Mutations in a nanobody designed against a Halomicrobium DUF7344 protein

The target was a DUF7344 domain-containing protein from Halomicrobium.

Target sequence: MTEHGSLPTDASDDKPDHVLRLLASETRRATLRELRSEPSRSLDALADAVADSGDVSVESTERLSRRLHHCHLPRLETAGVCRYDPDKSRVDYVGDETVEAVLSLLEE

Starting nanobody, numbered sequentially along the chain: QVQLQESGGGLVQPGGSLRLSCAASGFNSNVVGMSWVRQAPGEGREWVSSISLDTGRIYYDDSVKGRFTIARDNVKNTLYLLMDSLKSDDTAVYYCTTELRNDPTDTFEEVWGQGTQVTVSS

Predicted starting complex, target first:
Amino acid sequence: MTEHGSLPTDASDDKPDHVLRLLASETRRATLRELRSEPSRSLDALADAVADSGDVSVESTERLSRRLHHCHLPRLETAGVCRYDPDKSRVDYVGDETVEAVLSLLEE
Amino acid sequence: QVQLQESGGGLVQPGGSLRLSCAASGFNSNVVGMSWVRQAPGEGREWVSSISLDTGRIYYDDSVKGRFTIARDNVKNTLYLLMDSLKSDDTAVYYCTTELRNDPTDTFEEVWGQGTQVTVSS
Repeated sequence: MTEHGSLPTDASDDKPDHVLRLLASETRRATLRELRSEPSRSLDALADAVADSGDVSVESTERLSRRLHHCHLPRLETAGVCRYDPDKSRVDYVGDETVEAVLSLLEE
Repeated sequence: QVQLQESGGGLVQPGGSLRLSCAASGFNSNVVGMSWVRQAPGEGREWVSSISLDTGRIYYDDSVKGRFTIARDNVKNTLYLLMDSLKSDDTAVYYCTTELRNDPTDTFEEVWGQGTQVTVSS
């Protein structure tokens, strides 16, 4: 089955809808950019990098770390984009062709 | 509406132990995790430990690994922090907090307890 051309406008294909929902979060987009730049880092180092990027509004790095742990990293991991090991405090970037393509379109 | 009440703080000597409790009520499907956060006088807040409610994944700050244990009693809706081998650096107000997420807007909220004081001094 052939998909449409330049933009996903048809909701019949589940993967583009999941990717668009995944990438709706400013925090998840910033997290992916930092992981592409350095594909393996601790949770705290990742949170510091996201906070320092200036791409998101961060009230505190401590709060960002908790949100990454509870919410963002689990969603990214379920989508197959990263692996998160809380026992070792490690995040490893895996990547996904569709996620990276859509991210590039959203950011121009 | 989520409400949190901490208890179990107090004054202990170095090497001592305490058990903190956080009684929780008003759970809904948006609660994704529970955490202990501490704040010493004049310091920023420090994330101590968490447990995810859906996966059971646990986080500990490196400074407390091996000494502190987080546990949850799902029947009583109570979060515990078992603190052993306490040091003067552990002196702080300890807060229980939850993280709530609203899908699909991805809006986040936190609910905080009032805090309980832990003081470690000889």

Nothing was measured in the laboratory: all structures and outcomes were computed predictions.

Round 1. After mutation of arginine 57 to tyrosine in CDR2, the binder was predicted to bind more tightly. The arginine had formed a salt bridge with target Glu77 and rested against Pro86. The tyrosine reached both, now hydrogen bonding to Glu77, and added packing against target Tyr84 and a backbone hydrogen bond to target His69. Nearby, binder Ser52 and Thr55 settled against target His70 and Pro74, respectively. A ring with a polar tip appeared to suit this partly nonpolar, partly acidic patch, and Tyr57 was carried forward.

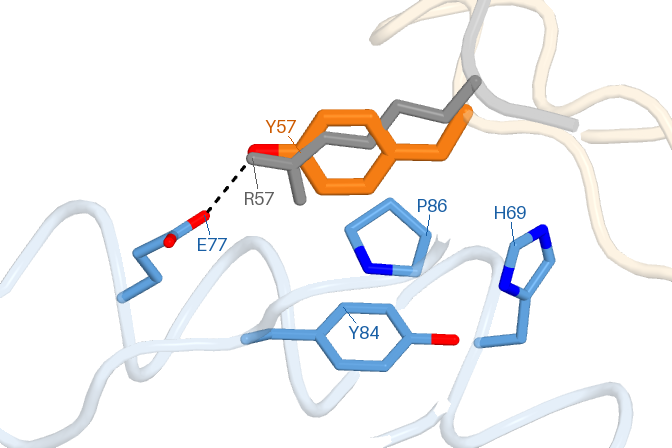
Arginine 57 to tyrosine, with the old side chain in gray, the new one in orange, and target His69, Glu77, Tyr84 and Pro86 in blue. These views use one predicted model apiece and draw its polar contacts as dashes; some don't hold up in repeat predictions, and the text doesn't count them.

Round 2. Relative to the best design so far, tyrosine 57 to tryptophan gave a poorer predicted binder. The larger ring lay against target Pro74, Glu77, Tyr84 and Pro86, but the hydrogen bonds to Glu77 and His69 were gone. Broader packing apparently did not compensate for these polar contacts, and Tyr57 was retained.

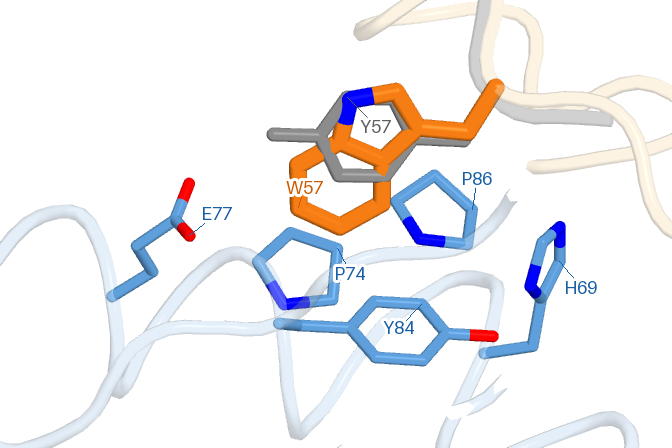
Tyrosine 57 to tryptophan, beside target His69, Pro74, Glu77, Tyr84 and Pro86.

Round 3. Threonine 97 to tryptophan, at the base of CDR3, was predicted to leave binding far looser than in the best design so far. The threonine had only grazed target Arg66, and the variant could not be placed reliably on the target. There may have been no room for an indole ring, although no dependable contacts were available to confirm this. The mutation was dropped.

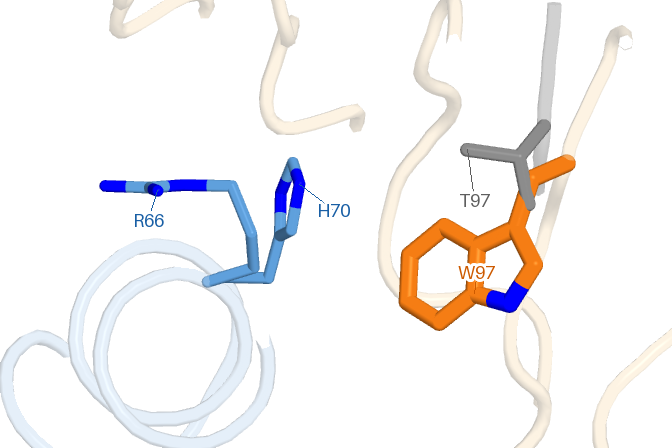
Threonine 97 to tryptophan, with target Arg66 and His70.

Round 4. Introduced into the best design so far, phenylalanine 108 to leucine in CDR3 produced a loss in predicted binding. The phenyl ring had lain against target Arg67, Cys71 and His72, whereas leucine only brushed Arg63. The salt bridge from binder Glu110 to target Arg67 also disappeared. Hydrophobicity alone seemed insufficient here, perhaps because the site needed the reach and flat face of a ring. Phe108 stayed.

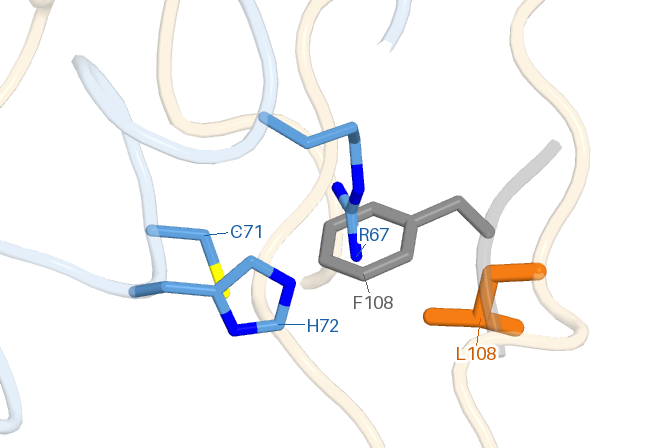
Phenylalanine 108 to leucine, beside target Arg67, Cys71 and His72.

Round 5. In the glycine 33 to leucine variant, modelled engagement with the target faded sharply. This CDR1 glycine had made glancing contact with target His70, and no trustworthy arrangement of the complex emerged with leucine. Having no side chain, glycine permits close approach and unusual backbone angles, and either property could have mattered. It was retained.

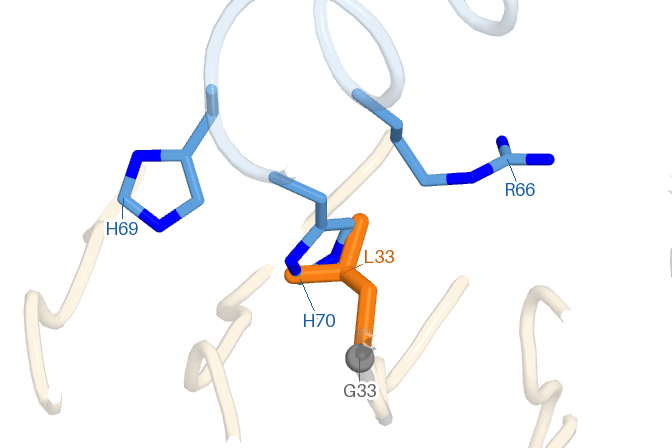
Glycine 33 to leucine, with the variant laid onto the earlier design's pose near target Arg66, His69 and His70.

Round 6. With tyrosine 57 to tryptophan, isoleucine 58 to asparagine and aspartate 106 to tyrosine, the binder was predicted to hold the target much less firmly. It adopted a different pose, in which neither mutated CDR2 residue kept a consistent target contact. In CDR3, Asp106 had formed salt bridges with target Arg28 and Arg75, while the neutral tyrosine lay against target Asp44 instead. Trp57 had already been unfavorable alone, but the shares of the three mutations could not be separated. None was kept.

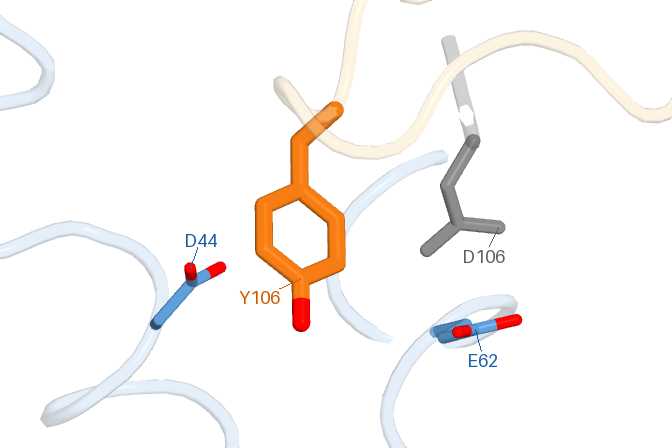
Aspartate 106 to tyrosine, with the old binder laid onto the new pose near target Asp44 and Glu62.

Round 7. After mutation of glycine 33 to alanine, the binder was expected to bind far more loosely. The alanine made fuller contact with target His70, but Trp47 in the binder framework lost its packing against target Leu43, Ser65 and His69. Together with round 5, this suggested that even a methyl group at position 33 disturbed the seating of the binder, gaining a local contact at the expense of a broader surface. Gly33 remained.

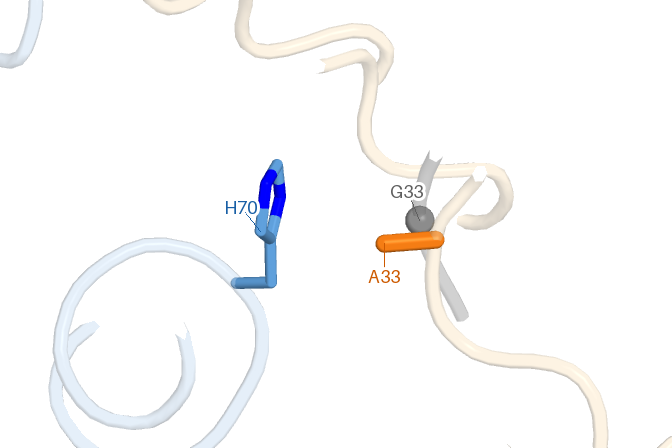
Glycine 33 to alanine, next to target His70.

Round 8. Compared with the best design so far, methionine 34 to serine in CDR1 made the nanobody a poorer predicted binder. Both residues had only marginal contact with target His70, so the contacts did not explain the result. This methionine usually points into the core of an antibody domain, and a small polar replacement may have given the loop less support. The mutation was discarded.

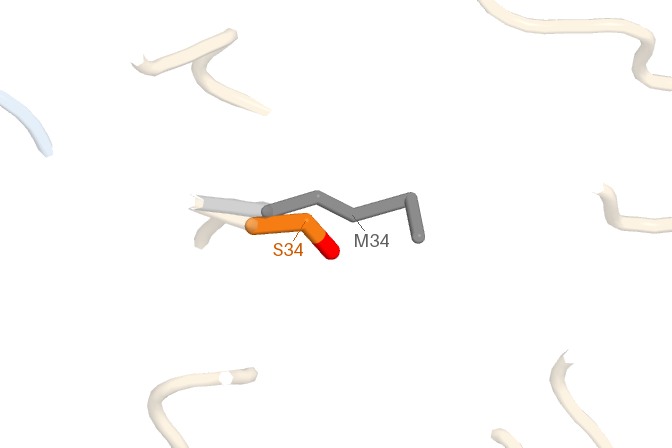
Methionine 34 to serine, with no target residue close enough to be drawn.

Round 9. Tyrosine 57 to phenylalanine was computed to give looser binding than the best design so far. The ring still met target Tyr84 and Pro86, now touched Pro74, and the backbone hydrogen bond to His69 survived. Removing the hydroxyl, however, removed the hydrogen bond to target Glu77. Of the four residues tried at position 57, only tyrosine combined aromatic packing with a polar bond to Glu77, which probably explained its advantage. It was again retained.

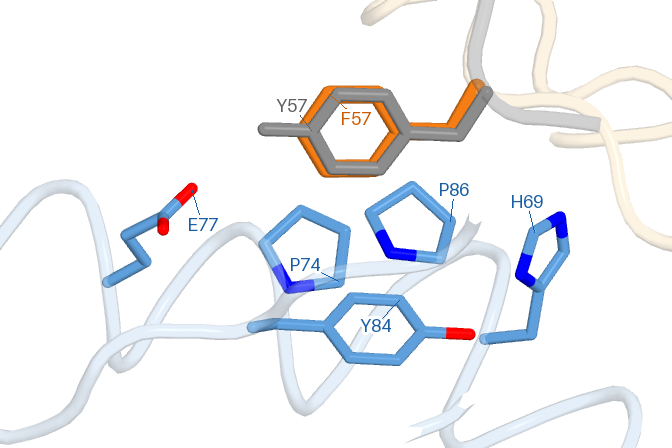
Tyrosine 57 to phenylalanine, among target His69, Pro74, Glu77, Tyr84 and Pro86.

Round 10. Placed in the best design so far, glutamate 99 to tryptophan in CDR3 produced a large loss in predicted binding. The glutamate had formed salt bridges with target Arg66 and Arg67. Tryptophan instead spread across target Arg63, Arg67, His70 and Cys71, while binder Tyr57 lost its backbone hydrogen bond to target His69 and binder Tyr59 parted from target Leu43. The likely costs were the missing negative charge and bulk that unsettled the CDR2 contacts. The mutation was not kept.

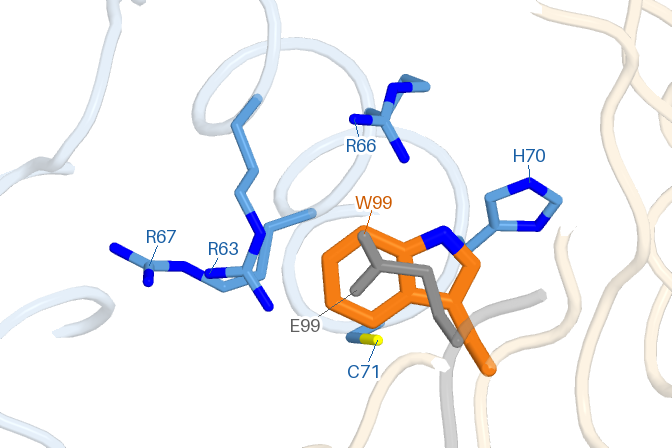
Glutamate 99 to tryptophan, with target Arg63, Arg66, Arg67, His70 and Cys71.

Round 11. The glutamate 110 to arginine variant showed much weaker predicted engagement with the target. This CDR3 glutamate had paired with Arg63, Arg66 and Arg67, which cluster on a target helix. With arginine in its place, the binder had no dependable position on the target. Repulsion from that positively charged cluster was the simplest inference, and the mutation was rejected.

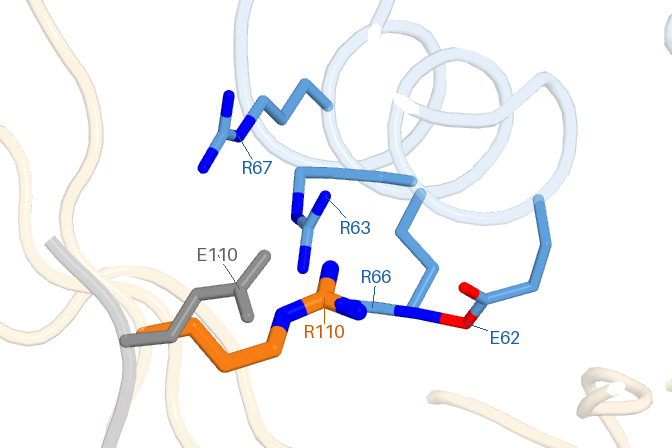
Glutamate 110 to arginine, with the variant laid onto the earlier design's pose near target Glu62, Arg63, Arg66 and Arg67.

Round 12. With glutamate 99 to aspartate, aspartate 103 to glutamate and glutamate 110 to aspartate, the binder was predicted to hold the target more firmly. These CDR3 mutations changed side-chain length while preserving charge. Binder Asp99 kept the salt bridges to target Arg66 and Arg67, and binder Asp110 kept those to Arg63, Arg66 and Arg67. Position 103, previously without a stable contact, just reached target Arg75, and framework Val37 came against target Glu62. Shorter acids may have fitted the arginine cluster more snugly, but no single mutation could be credited. All three were carried forward.

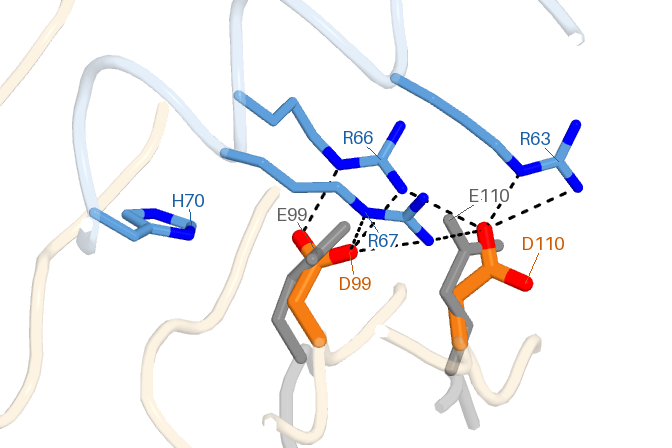
Glutamate 110 to aspartate and glutamate 99 to aspartate, with target Arg63, Arg66, Arg67 and His70.

Round 13. After threonine 55 to isoleucine, tyrosine 59 to phenylalanine and aspartate 99 to serine, predicted binding was far looser. In CDR2, Thr55 had rested on target Pro74, and Tyr59 on target Leu43 and His69, while binder Asp99 had paired with target Arg66 and Arg67. The variant yielded no reliable complex. Loss of the acid was a plausible cause, consistent with round 10, although the CDR2 mutations could also have contributed. The set was discarded.

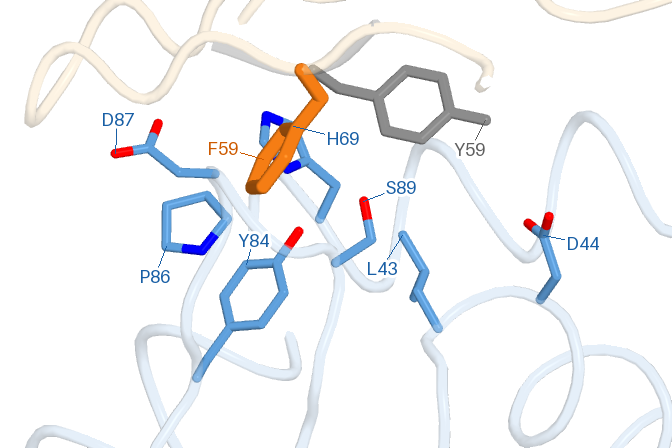
Tyrosine 59 to phenylalanine, with the variant laid onto the earlier design's pose near target residues including Leu43, His69, Tyr84 and Pro86.

Round 14. Relative to the best design so far, glycine 33 to aspartate made the nanobody a much poorer predicted binder. Where glycine had skimmed target His70, aspartate formed a salt bridge with target Arg66, and the pose shifted. Binder Trp47 left target Leu43 and met Glu62 and Arg63, while binder Val37 lost its contact with Glu62. Every side chain tried at position 33 was thus strongly disfavored, suggesting a constraint of space or backbone shape that a new salt bridge could not offset. Gly33 was kept.

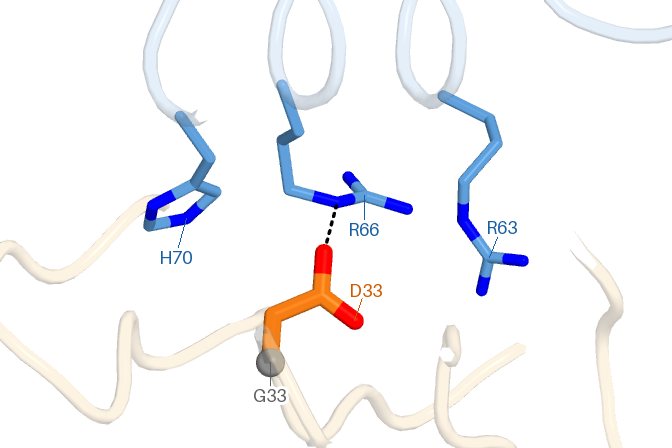
Glycine 33 to aspartate, with the old binder laid onto the new pose near target Arg63, Arg66 and His70.

Round 15. Serine 35 to tryptophan, tyrosine 59 to threonine and phenylalanine 108 to isoleucine together gave far looser computed binding than the best design so far. Ser35 in CDR1 had lightly touched target Arg66 and His70. Binder Tyr59 had covered target Leu43 and His69, and binder Phe108 had covered target Arg67, Cys71 and His72. The variant's placement was too uncertain to interpret. Crowding at position 35, removal of the two rings, or both could have been responsible, and none of the mutations was retained.

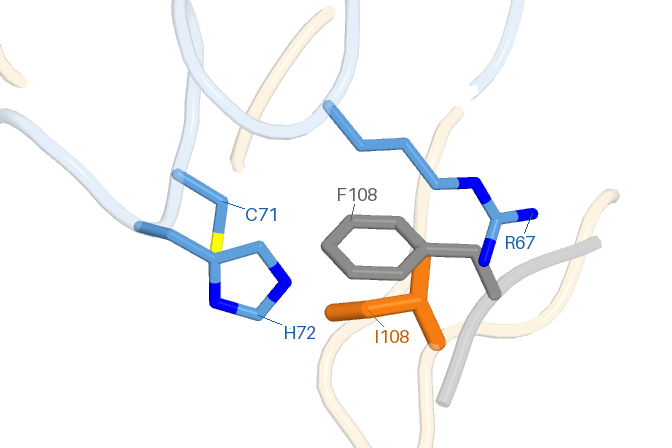
Phenylalanine 108 to isoleucine, with target Arg67, Cys71 and His72.

Round 16. Introduced into the best design so far, asparagine 28 to threonine, serine 52 to asparagine and threonine 105 to serine reduced predicted binding. Binder positions 28 and 105 had no persistent target contact before or after. In CDR2, Ser52 had hydrogen bonded to target His69, whereas asparagine bonded to the backbone of target His70. Binder Asp106 gained contacts with target Ser25, but binder Asp99 lost its salt bridge to target Arg67. That loss may have outweighed the gains, though it could not be traced to one mutation. All three were dropped.

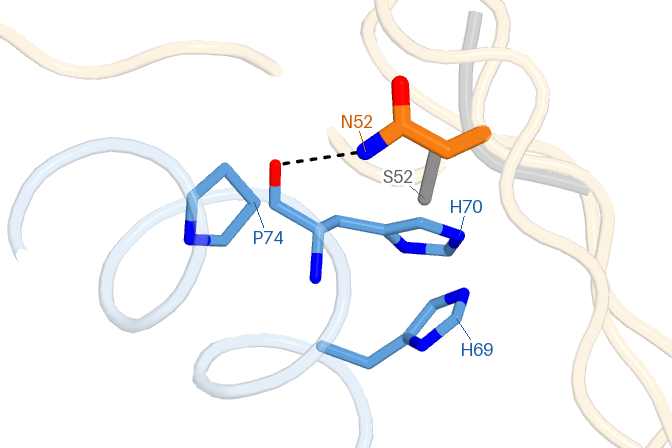
Serine 52 to asparagine, beside target His69, His70 and Pro74.

Round 17. In the arginine 101 to tyrosine variant, predicted engagement with the target intensified. This CDR3 arginine had touched target Cys71 while holding its positive charge close to target Arg75. Tyrosine kept the Cys71 contact, lay against target His72 and Arg75, and hydrogen bonded to target Arg28. Binder Asp106 also gained hydrogen bonds to target Ser25 and the Glu26 backbone. The mutation probably both relieved repulsion and improved packing, and it was carried forward.

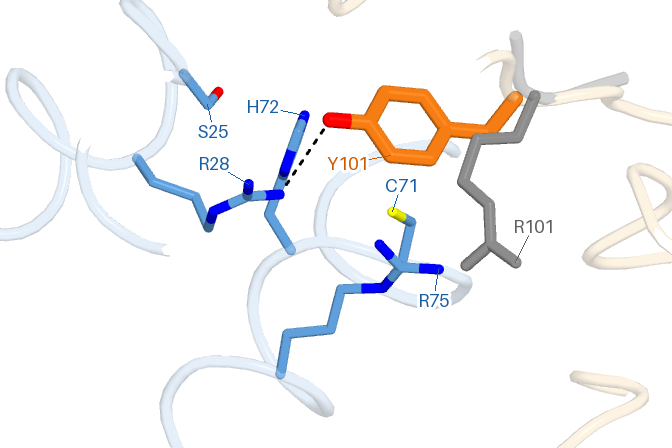
Arginine 101 to tyrosine, among target Ser25, Arg28, Cys71, His72 and Arg75.

Round 18. With isoleucine 51 to leucine in CDR2, the binder was predicted to hold the target about as firmly as before. Either residue made only faint contact with target His70, so exchanging hydrophobic side chains of equal size presumably changed little at the interface. Ile51 was left in place.

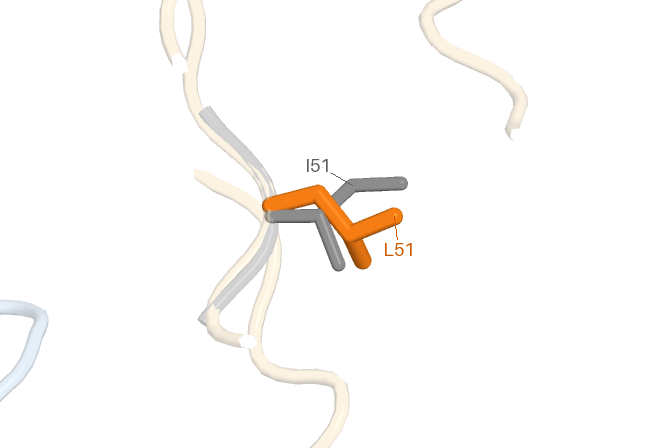
Isoleucine 51 to leucine, with no target residue near enough to be shown.

Round 19. After serine 35 to alanine, aspartate 99 to glutamate and phenylalanine 108 to valine, the binder was expected to bind much more loosely. Position 35 kept its slight contacts with target Arg66 and His70. Valine still met target Arg67 but no longer reached Cys71 or His72, and the binder acids at 99 and 110 both lost their salt bridges to Arg67. New salt bridges to target Arg28 and Arg75 apparently did not compensate. The result echoed the removal of the ring in round 4, but the mutations were not separated, and none was kept.

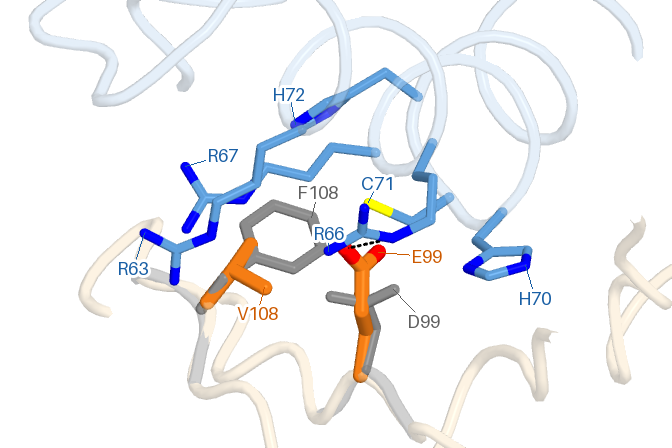
Aspartate 99 to glutamate and phenylalanine 108 to valine, with target Arg63, Arg66, Arg67, His70, Cys71 and His72.

The best design overall came from round 17. It carried arginine 57 to tyrosine, glutamate 99 to aspartate, arginine 101 to tyrosine, aspartate 103 to glutamate and glutamate 110 to aspartate. Its interface was modelled with confidence, and its predicted binding was far better than that of the starting nanobody.

Final sequence: QVQLQESGGGLVQPGGSLRLSCAASGFNSNVVGMSWVRQAPGEGREWVSSISLDTGYIYYDDSVKGRFTIARDNVKNTLYLLMDSLKSDDTAVYYCTTDLYNEPTDTFEDVWGQGTQVTVSS

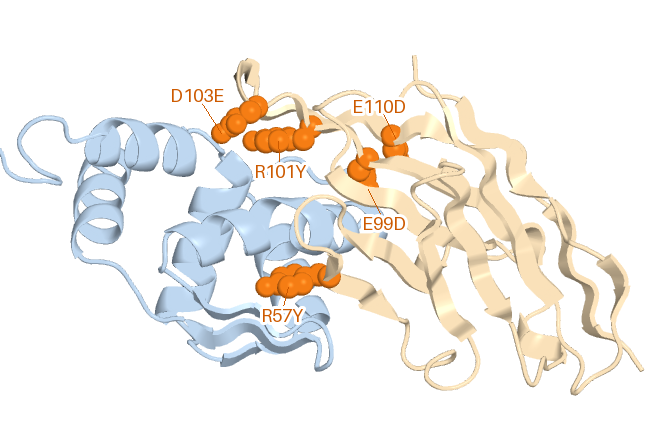
The whole final complex, with the target in pale blue, the binder in pale orange and the side chains that differ from the start as orange spheres.

The predictions favored a binder that met target Arg63, Arg66 and Arg67 with acids at positions 99 and 110, best seen as two aspartates introduced together with Glu103. They also favored aromatic residues around that charged center: Phe108 against target Arg67, Cys71 and His72, Tyr101 against target Arg28 and Arg75, and Tyr57 with its ring on target Tyr84 and Pro86 and its hydroxyl toward Glu77. Binder Trp47 and Tyr59 covered target Leu43 and His69, and binder Asp106 bonded to target Ser25 and Glu26, although none of these three was mutated alone. Near target His70, the preferred binder kept small residues, above all Gly33, and retained Met34, probably for internal support.

The predictions argued against positive charge facing the target arginines, a side chain at binder position 33, tryptophan at 97 or 99, an aliphatic residue at 108, and loss of the hydroxyl at 57. A new local contact was generally not favored when it came at the cost of established salt bridges or framework packing.